The starting design was an antibody Fv directed against the ribosome-associated heat shock protein Hsp15 of Sphingorhabdus, possibly a single domain of it.

Target sequence: MRIDKLLFFLRLAKSRSLALSWAEAGHIRLNGRRIEKGSAAVRIGDIITMPLGDAVLTLKLLSVPVRRGPASEAQLFYQRID

Starting design: VH: QVQLQESGPGLVKPSETLSLTCTVSGGSISSINYYWGWIRQPPGKGLEWIGSIYYTGTAEYNPSLKSRVTISVDTSKNQFSLKMNSMTAADTAVYYCARLRKLASGGDPLALHEFFDYWGQGTLVTVSS VL: QSALTQPPSVSGAPGQRVAISCTGSSANIGAGFGVHWYQQLPRTAPKLLIYGNNKRPSGVPDRFSGSQSGTSASLVITGLQPEDEADYFCQSLDKSLDSLVFGTGTKVTVL

The two are predicted to dock like this:
């Protein structure tokens, strides 16, 4: 799944275009590697590190969402790791 | 407190491979929030980033050095290592290991700041026949 | 060609103010990767002095301050002391070089 679509479905970005701009800005790491493309492929078990507000979010993807559901549903797809 | 210590030979012959190890104490190398880096400094000169590794084994390299550099991690020994092939006199430097930390800038646009918060004392590597 | 350029040296008398510039580009400082500063005392390893443009780690005196504007940054030392005589390096990430980059370094001399 594309990382820009994933961030939108997980409700971490309020639009897919915002998620794309975050990826292209180069401030996201996927399994420790810095990415610059919204098309970067994300799989179950991947670790994503990114800024969110004034915090660093580190998450592990538990399953792949198929839609942008409500916030309670979105939180079931990943585990926040501090 | 986390401490880092470089170890390895101080003398390497031209064309041979440098092998250095960094031992981490006072903390775990398997931290999800930190990366582990190698930086070098030729005598009397500036700092050059060589590469960094995440505890899962994913490494990133300075593209100017990537063709001859390998960084690895051994989580069971709490260590990470540097190998650099085809050494020349231009590679004579103090080699440092360091911990890379990440912080959000806070704001819009979102930004991730990456910097080295703890450094080893460094080890001089001389390339000479 | 360094991605981050610093003056080779600056000097000041004890108690004076010195400033060290770090000149970058839209690929590094201007892309929001921040500027971090290291102090390297003679014959020692670098030590983190400023991170995230203007934040001090615990134990760093408040006479050290950092700022960033556009594609450039500055480290200011007020109340200069003899123990501040060291080399100072800025650091950022450069997205076009795909590399963490250090500045050319500045030697601070206390007169």
């Amino acid at each position: 799944m594309r990382i820009d679509k994933l961030l939108f479905f997980l409700r971490l970005a309020k639009s897919r275009s915002l998620a794309l701009s975050w990826a292209e800005a180069g401030h996201i790491r996927l399994n420790g590697r810095r990415i610059e493309k919204g098309s970067a492929a994300v799989r179950i078990g991947d670790i994503i590190t990114m800024p969110l507000g004034d915090a660093v979010l580190t998450l592990k993807l538990l399953s792949v969402p198929v839609r942008r559901g409500p916030a309670s549903e979105a939180q079931l797809f990943y585990q926040r790791i501090d | 407190q986390v401490q880092l210590q470089e170890s390895g030979p101080g003398l390497v012959k031209p064309s041979e491979t440098l092998s250095l190890t960094c031992t981490v104490s006072g903390g775990s190398i398997s931290s999800i929030n930190y990366y582990w880096g190698w930086i070098r400094q030729p005598p009397g000169k500036g700092l050059e980033w060589i590469g960094s590794i995440y505890y899962t084994g994913t490494a990133e390299y300075n593209p100017s050095l990537k063709s001859r550099v390998t960084i690895s991690v051994d989580t069971s020994k709490n260590q990470f290592s540097l190998k650099m092939n085809s050494m020349t006199a231009a590679d004579t430097a103090v080699y440092y290991c360091a911990r890379l930390r990440k912080l959000a800038s806070g704001g819009d646009p979102l930004a991730l700041h990456e910097f080295f918060d703890y450094w080893g004392q460094g080890t001089l590597v001389t390339v000479s026949s | 060609q360094s991605a981050l350029t610093q003056p080779p040296s600056v000097s000041g008398a004890p108690g004076q103010r010195v400033a060290i510039s770090c000149t970058g580009s839209s690929a590094n400082i201007g892309a929001g990767f921040g500027v971090h500063w290291y102090q390297q005392l003679p014959r020692t390893a670098p030590k983190l002095l400023i991170y995230g443009n203007n934040k001090r780690p615990s134990g760093v005196p408040d006479r050290f301050s950092g700022s960033q504007s556009g594609t450039s940054a500055s480290l200011v030392i007020t109340g200069l002391q003899p123990e501040d005589e060291a080399d100072y390096f800025c650091q950022s990430l450069d997205k076009s070089l795909d590399s963490l980059v250090f500045g050319t370094g500045t030697k601070v001399t206390v007169l």

Residues were numbered sequentially along each chain, without an antibody numbering scheme. All structures and binding outcomes were computed, and none was measured.

Heavy-chain CDR-H3 lay across target W22, H27 and the stretch from P51 to V56, while CDR-H1 reached the strands bearing target I47 and T58. CDR-H2 met the target loop from R29 to R34, and the light chain contacted target E24, G26, H27 and R34. This design served as the initial lead.

Carrying heavy-chain Y34D, the binder was probably no different in affinity from the current lead, and the substitution was not kept. Neither tyrosine nor aspartate made a steady target contact from this CDR-H1 position, which may explain why so drastic a chemical change mattered so little.

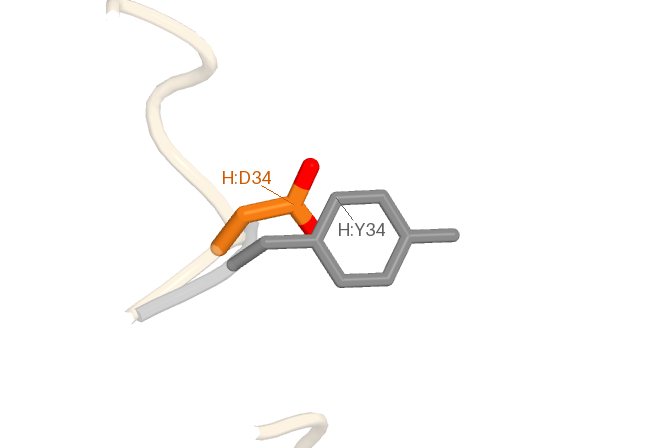
Heavy-chain Y34D is shown with the old side chain in gray and the new in orange; target residues, blue in the close-ups, are too distant to appear here. The close-ups each come from a single predicted structure, whose polar contacts are dashed; the text follows the consensus of the predictions, so the two can differ.

With heavy-chain Y54F and light-chain F33Y, the binder was predicted to bind far worse than the current lead. Y54 in CDR-H2 had rested against target N31 and G32, and F33 in CDR-L1 against target G26 and H27. One ring lost a hydroxyl and the other gained one, but the complex could not be placed reliably, and neither change could be singled out.

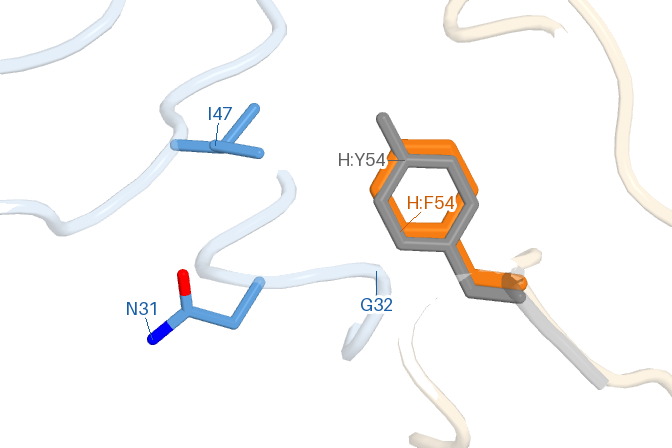
Heavy-chain Y54F is shown with target N31, G32 and I47.

For heavy-chain T58L together with A104L, the computed verdict was strongly unfavorable. Heavy-chain T58 had hydrogen-bonded to the backbone of target N31, which a leucine side chain cannot do, while A104 had nestled against target P51 and A55. No dependable pose emerged, and this design alone could not separate the lost bond from the added bulk.

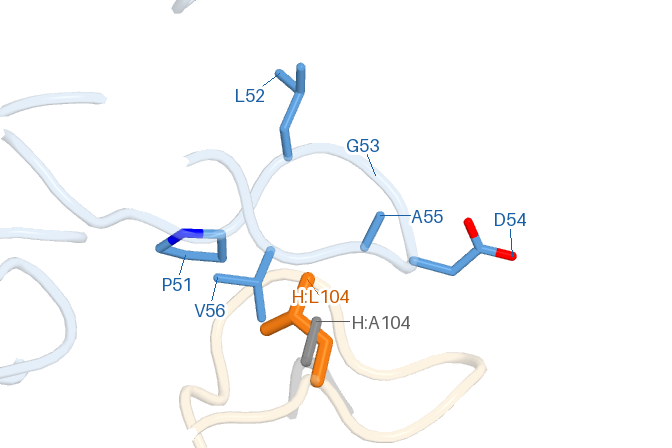
Heavy-chain A104L is shown with target P51 through V56.

After heavy-chain A104L alone, the modelled interface was much less stable, again with an uncertain pose. The space beside target P51 and A55 apparently accommodated a methyl group but not a branched side chain. This substitution was sufficient to account for the preceding result, leaving the effect of T58L unknown.

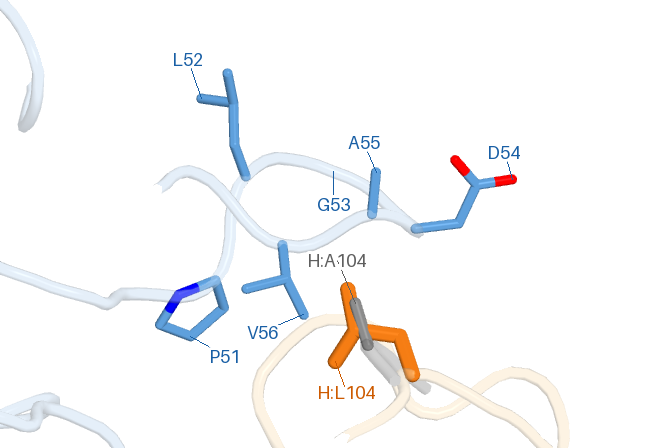
Heavy-chain A104L, as a single substitution, is shown with target P51 through V56.

Light-chain L93R probably made a far weaker binder than the current lead. This CDR-L3 leucine had lain against target R34, which also formed a salt bridge with light-chain D98. An arginine there may have been repelled by R34, although no reliable pose was available to confirm it.

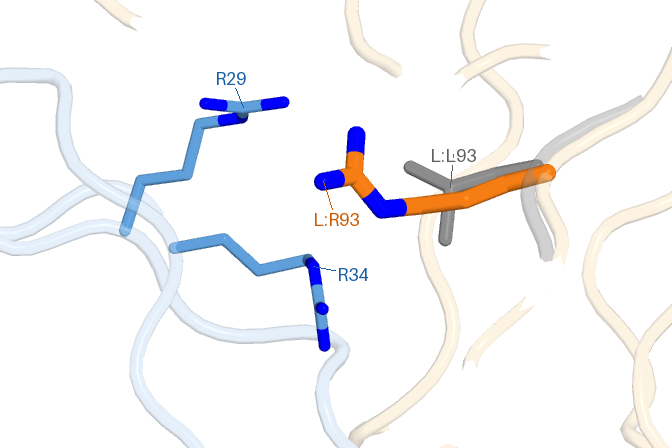
Light-chain L93R, superposed on the earlier pose, is shown with target R29 and R34.

The design carrying heavy-chain G106L was expected to bind far worse, and its placement was unresolved. The CDR-H3 glycine had only grazed target G53 and D54, so lost contacts explained little. Glycine permits backbone conformations that other residues disfavor, and the loop may have depended on this freedom.

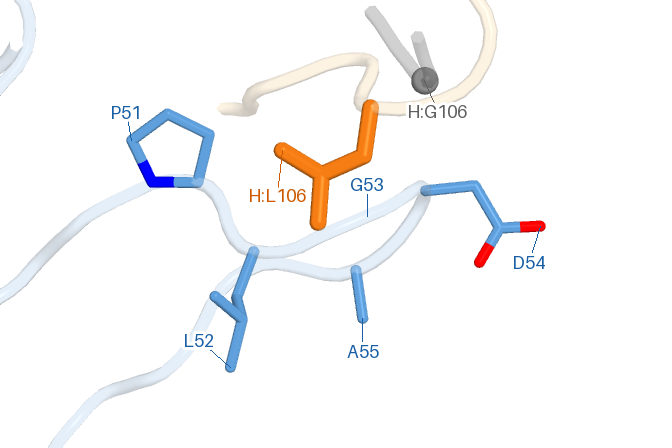
Heavy-chain G106L, superposed on the earlier pose, is shown with target P51 through A55.

The predicted verdict on heavy-chain E114R was likewise strongly unfavorable. This CDR-H3 glutamate had formed a salt bridge with target R29. Reversing the charge presumably turned attraction into repulsion, and the binder no longer settled into a well-defined position.

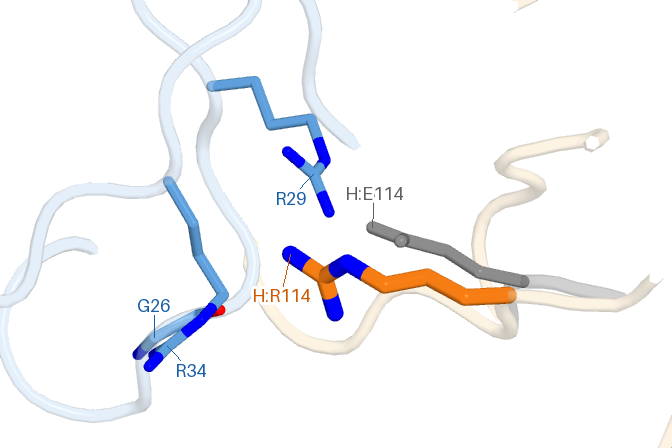
Heavy-chain E114R, superposed on the earlier pose, is shown with target G26, R29 and R34.

Following heavy-chain E60L and G106Q, the predicted interface was much less stable, without a trustworthy pose. E60 in CDR-H2 had paired with target R29, leaned on R33 and hydrogen-bonded to the backbone of R34. Leucine could supply neither polar interaction, but the simultaneous loss of the glycine near target G53 and D54 prevented attribution.

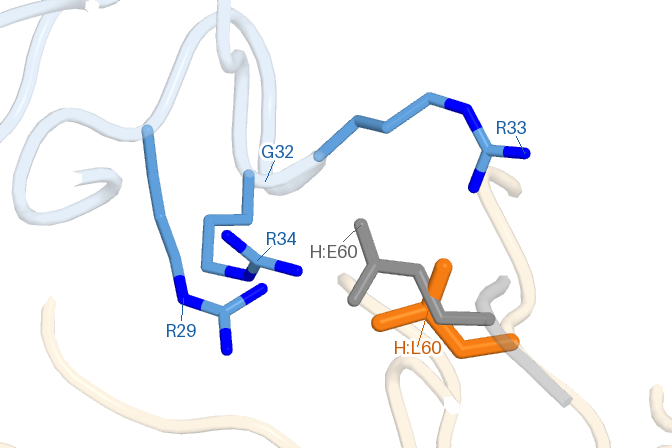
Heavy-chain E60L is shown with target R29, G32, R33 and R34.

Carrying heavy-chain G106F, the binder was probably far weaker than the current lead, and its orientation was uncertain. An aromatic ring thus fared as leucine had in place of the glycine skimming target G53 and D54, consistent with limited room or a need for backbone flexibility.

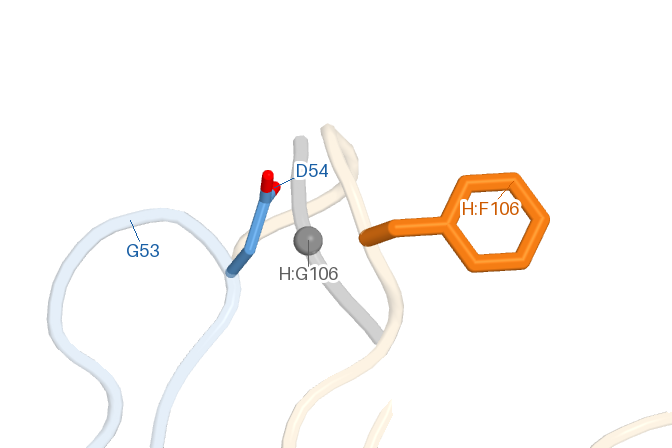
Heavy-chain G106F is shown with target G53 and D54.

With heavy-chain L112F, the binder was predicted to bind far worse and could not be positioned with confidence. This CDR-H3 leucine had fitted among target H27, P51 and V56 while its backbone hydrogen-bonded to H27. Phenylalanine preserved the hydrophobic character, suggesting that size and shape also mattered here.

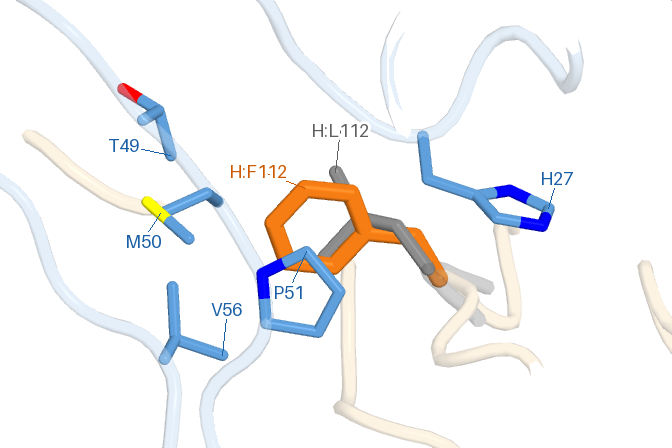
Heavy-chain L112F is shown with target H27, T49, M50, P51 and V56.

For heavy-chain N33G, the computed verdict was strongly unfavorable, with no convincing pose. The asparagine had hydrogen-bonded to target T58. Removing its side chain probably sacrificed that bond and may also have loosened CDR-H1.

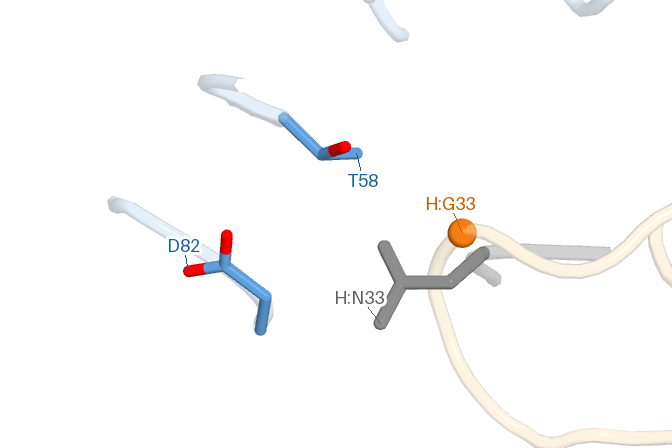
Heavy-chain N33G is shown with target T58 and D82.

After heavy-chain L103K and L112N, the modelled interface was far less stable and its geometry unresolved. L103 in CDR-H3 had only brushed target V56, whereas L112 had sat against H27, P51 and V56. A charge and an amide may both have suited this largely nonpolar surface poorly, but their effects were not separated.

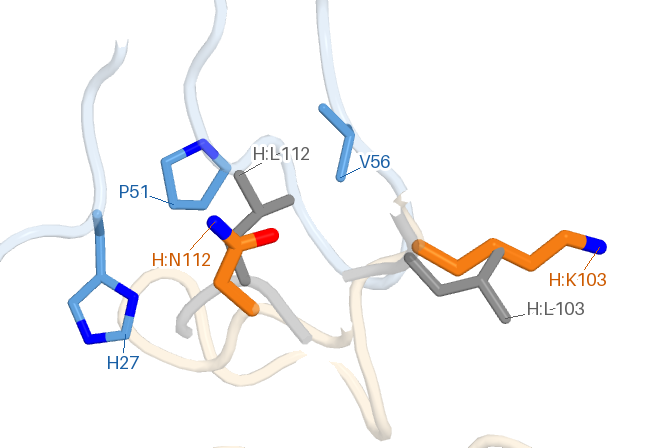
Heavy-chain L112N and L103K are shown with target H27, P51 and V56.

Heavy-chain G106P with A111L probably gave a far weaker binder, for which no reliable pose was found. Proline would restrict the backbone near target G53 and D54, while leucine enlarged an alanine that had rested directly on target H27. Either could have disturbed CDR-H3.

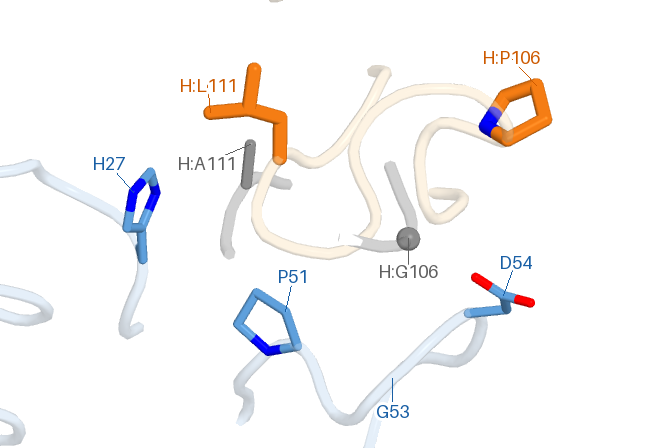
Heavy-chain A111L and G106P are shown with target H27, P51, G53 and D54.

Carrying heavy-chain L103T, the binder was predicted to bind far better, and this design became the current lead. Threonine, like leucine, made only glancing contact with target V56, so its own contacts did not explain the gain. However, neighboring heavy-chain K102 now lay against target T49 and was no longer close to the like charge of target R29. The smaller, β-branched residue may have favored a loop arrangement that relieved this repulsion.

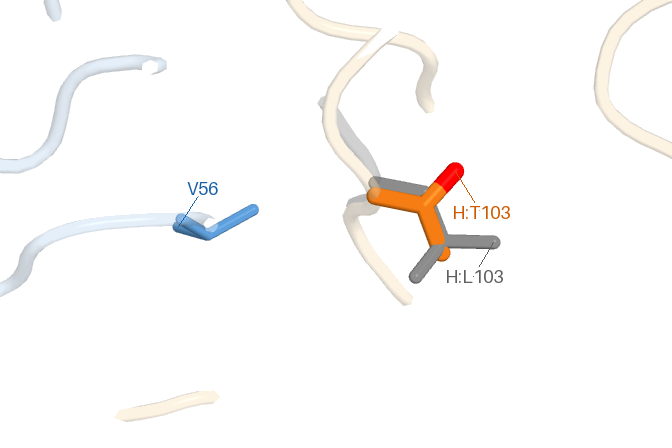
Heavy-chain L103T is shown with target V56.

On that background, the predicted verdict on heavy-chain I32V was favorable, and the substitution was carried forward. Isoleucine had contacted target T58 and I81; valine retained these contacts and also reached D82. Trimming a methyl group may have let CDR-H1 sit closer to the target's C-terminal end.

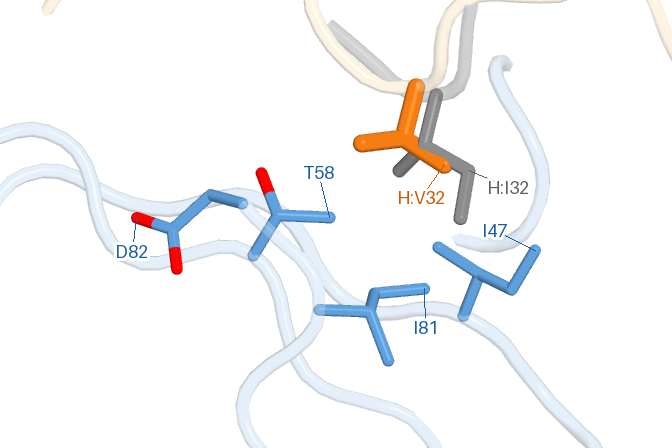
Heavy-chain I32V is shown with target I47, T58, I81 and D82.

After heavy-chain A111G, the modelled interface was about as stable as before, and the current lead stood. The alanine's packing on target H27 gave way to faint contact with H27 and P51. Elsewhere, the heavy-chain G106 backbone gained hydrogen bonds to target G53 and D54, heavy-chain A104 exchanged target D54 for V56, and heavy-chain L110 lost target L52. These gains and losses appeared to cancel.

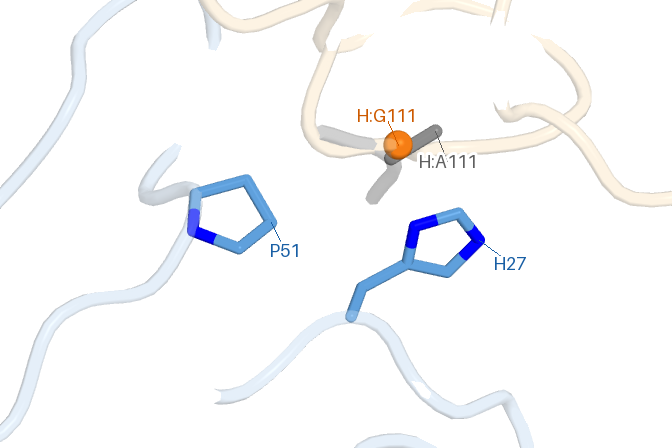
Heavy-chain A111G is shown with target H27 and P51.

Carrying heavy-chain K102V and L110P, the binder was probably stronger than the current lead, and both substitutions were kept. Valine only skirted target T49 and V56, where lysine had packed against T49. Proline preserved the leucine's contacts with target W22 and P51 but gave up L52. Heavy-chain N33 regained its hydrogen bond to target T58, heavy-chain Y54 and E60 picked up contacts with target I47 and R33 respectively, and heavy-chain L112 lost target V56. Removing a positive charge near a basic surface and stiffening CDR-H3 were both plausible benefits, but neither was tested alone.

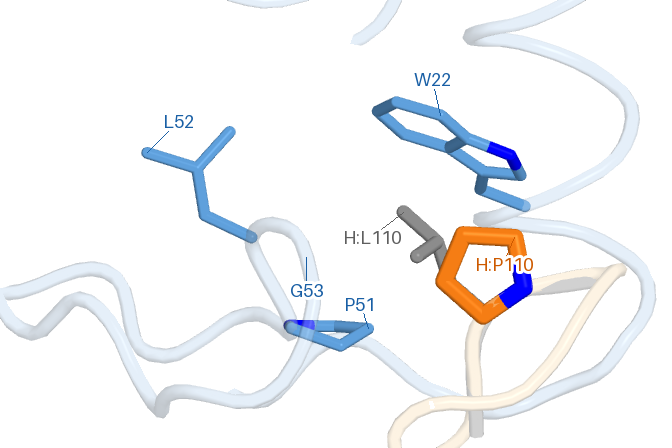
Heavy-chain L110P is shown with target W22, P51, L52 and G53.

This design was the best overall, combining heavy-chain I32V, K102V, L103T and L110P with an unchanged light chain. It was predicted to bind far better than the starting design, through a confidently modelled interface.

Final design: VH: QVQLQESGPGLVKPSETLSLTCTVSGGSISSVNYYWGWIRQPPGKGLEWIGSIYYTGTAEYNPSLKSRVTISVDTSKNQFSLKMNSMTAADTAVYYCARLRVTASGGDPPALHEFFDYWGQGTLVTVSS VL: QSALTQPPSVSGAPGQRVAISCTGSSANIGAGFGVHWYQQLPRTAPKLLIYGNNKRPSGVPDRFSGSQSGTSASLVITGLQPEDEADYFCQSLDKSLDSLVFGTGTKVTVL

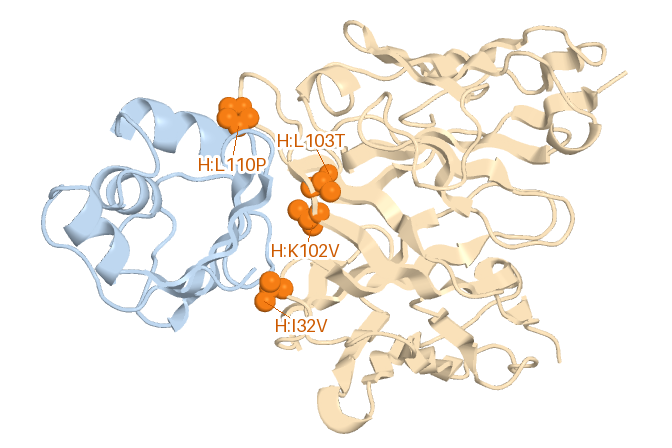
The final complex is shown with the target in pale blue, the binder in pale orange and the substituted side chains as orange spheres.

Taken together, the predictions favored acidic partners for the target's arginines: heavy-chain E60 and E114 at R29, and light-chain D98 at R34. They favored compact nonpolar residues over target W22, H27 and P51, namely alanine at heavy-chain 104, proline at 110, alanine or glycine at 111 and leucine at 112, supported by glycine at 106 and threonine at 103. At the edge, heavy-chain V32 and N33 supplied a small hydrophobe and a hydrogen-bonding side chain for target I81 and T58. Heavy-chain Y54 and T58 at target N31, and light-chain F33 at target H27, also remained in the interface, though none was tested singly. The changes the predictions most clearly disfavored were positive charge facing target R29 or R34, added bulk at heavy-chain 104, 106 or 112, and removal of the heavy-chain N33 side chain.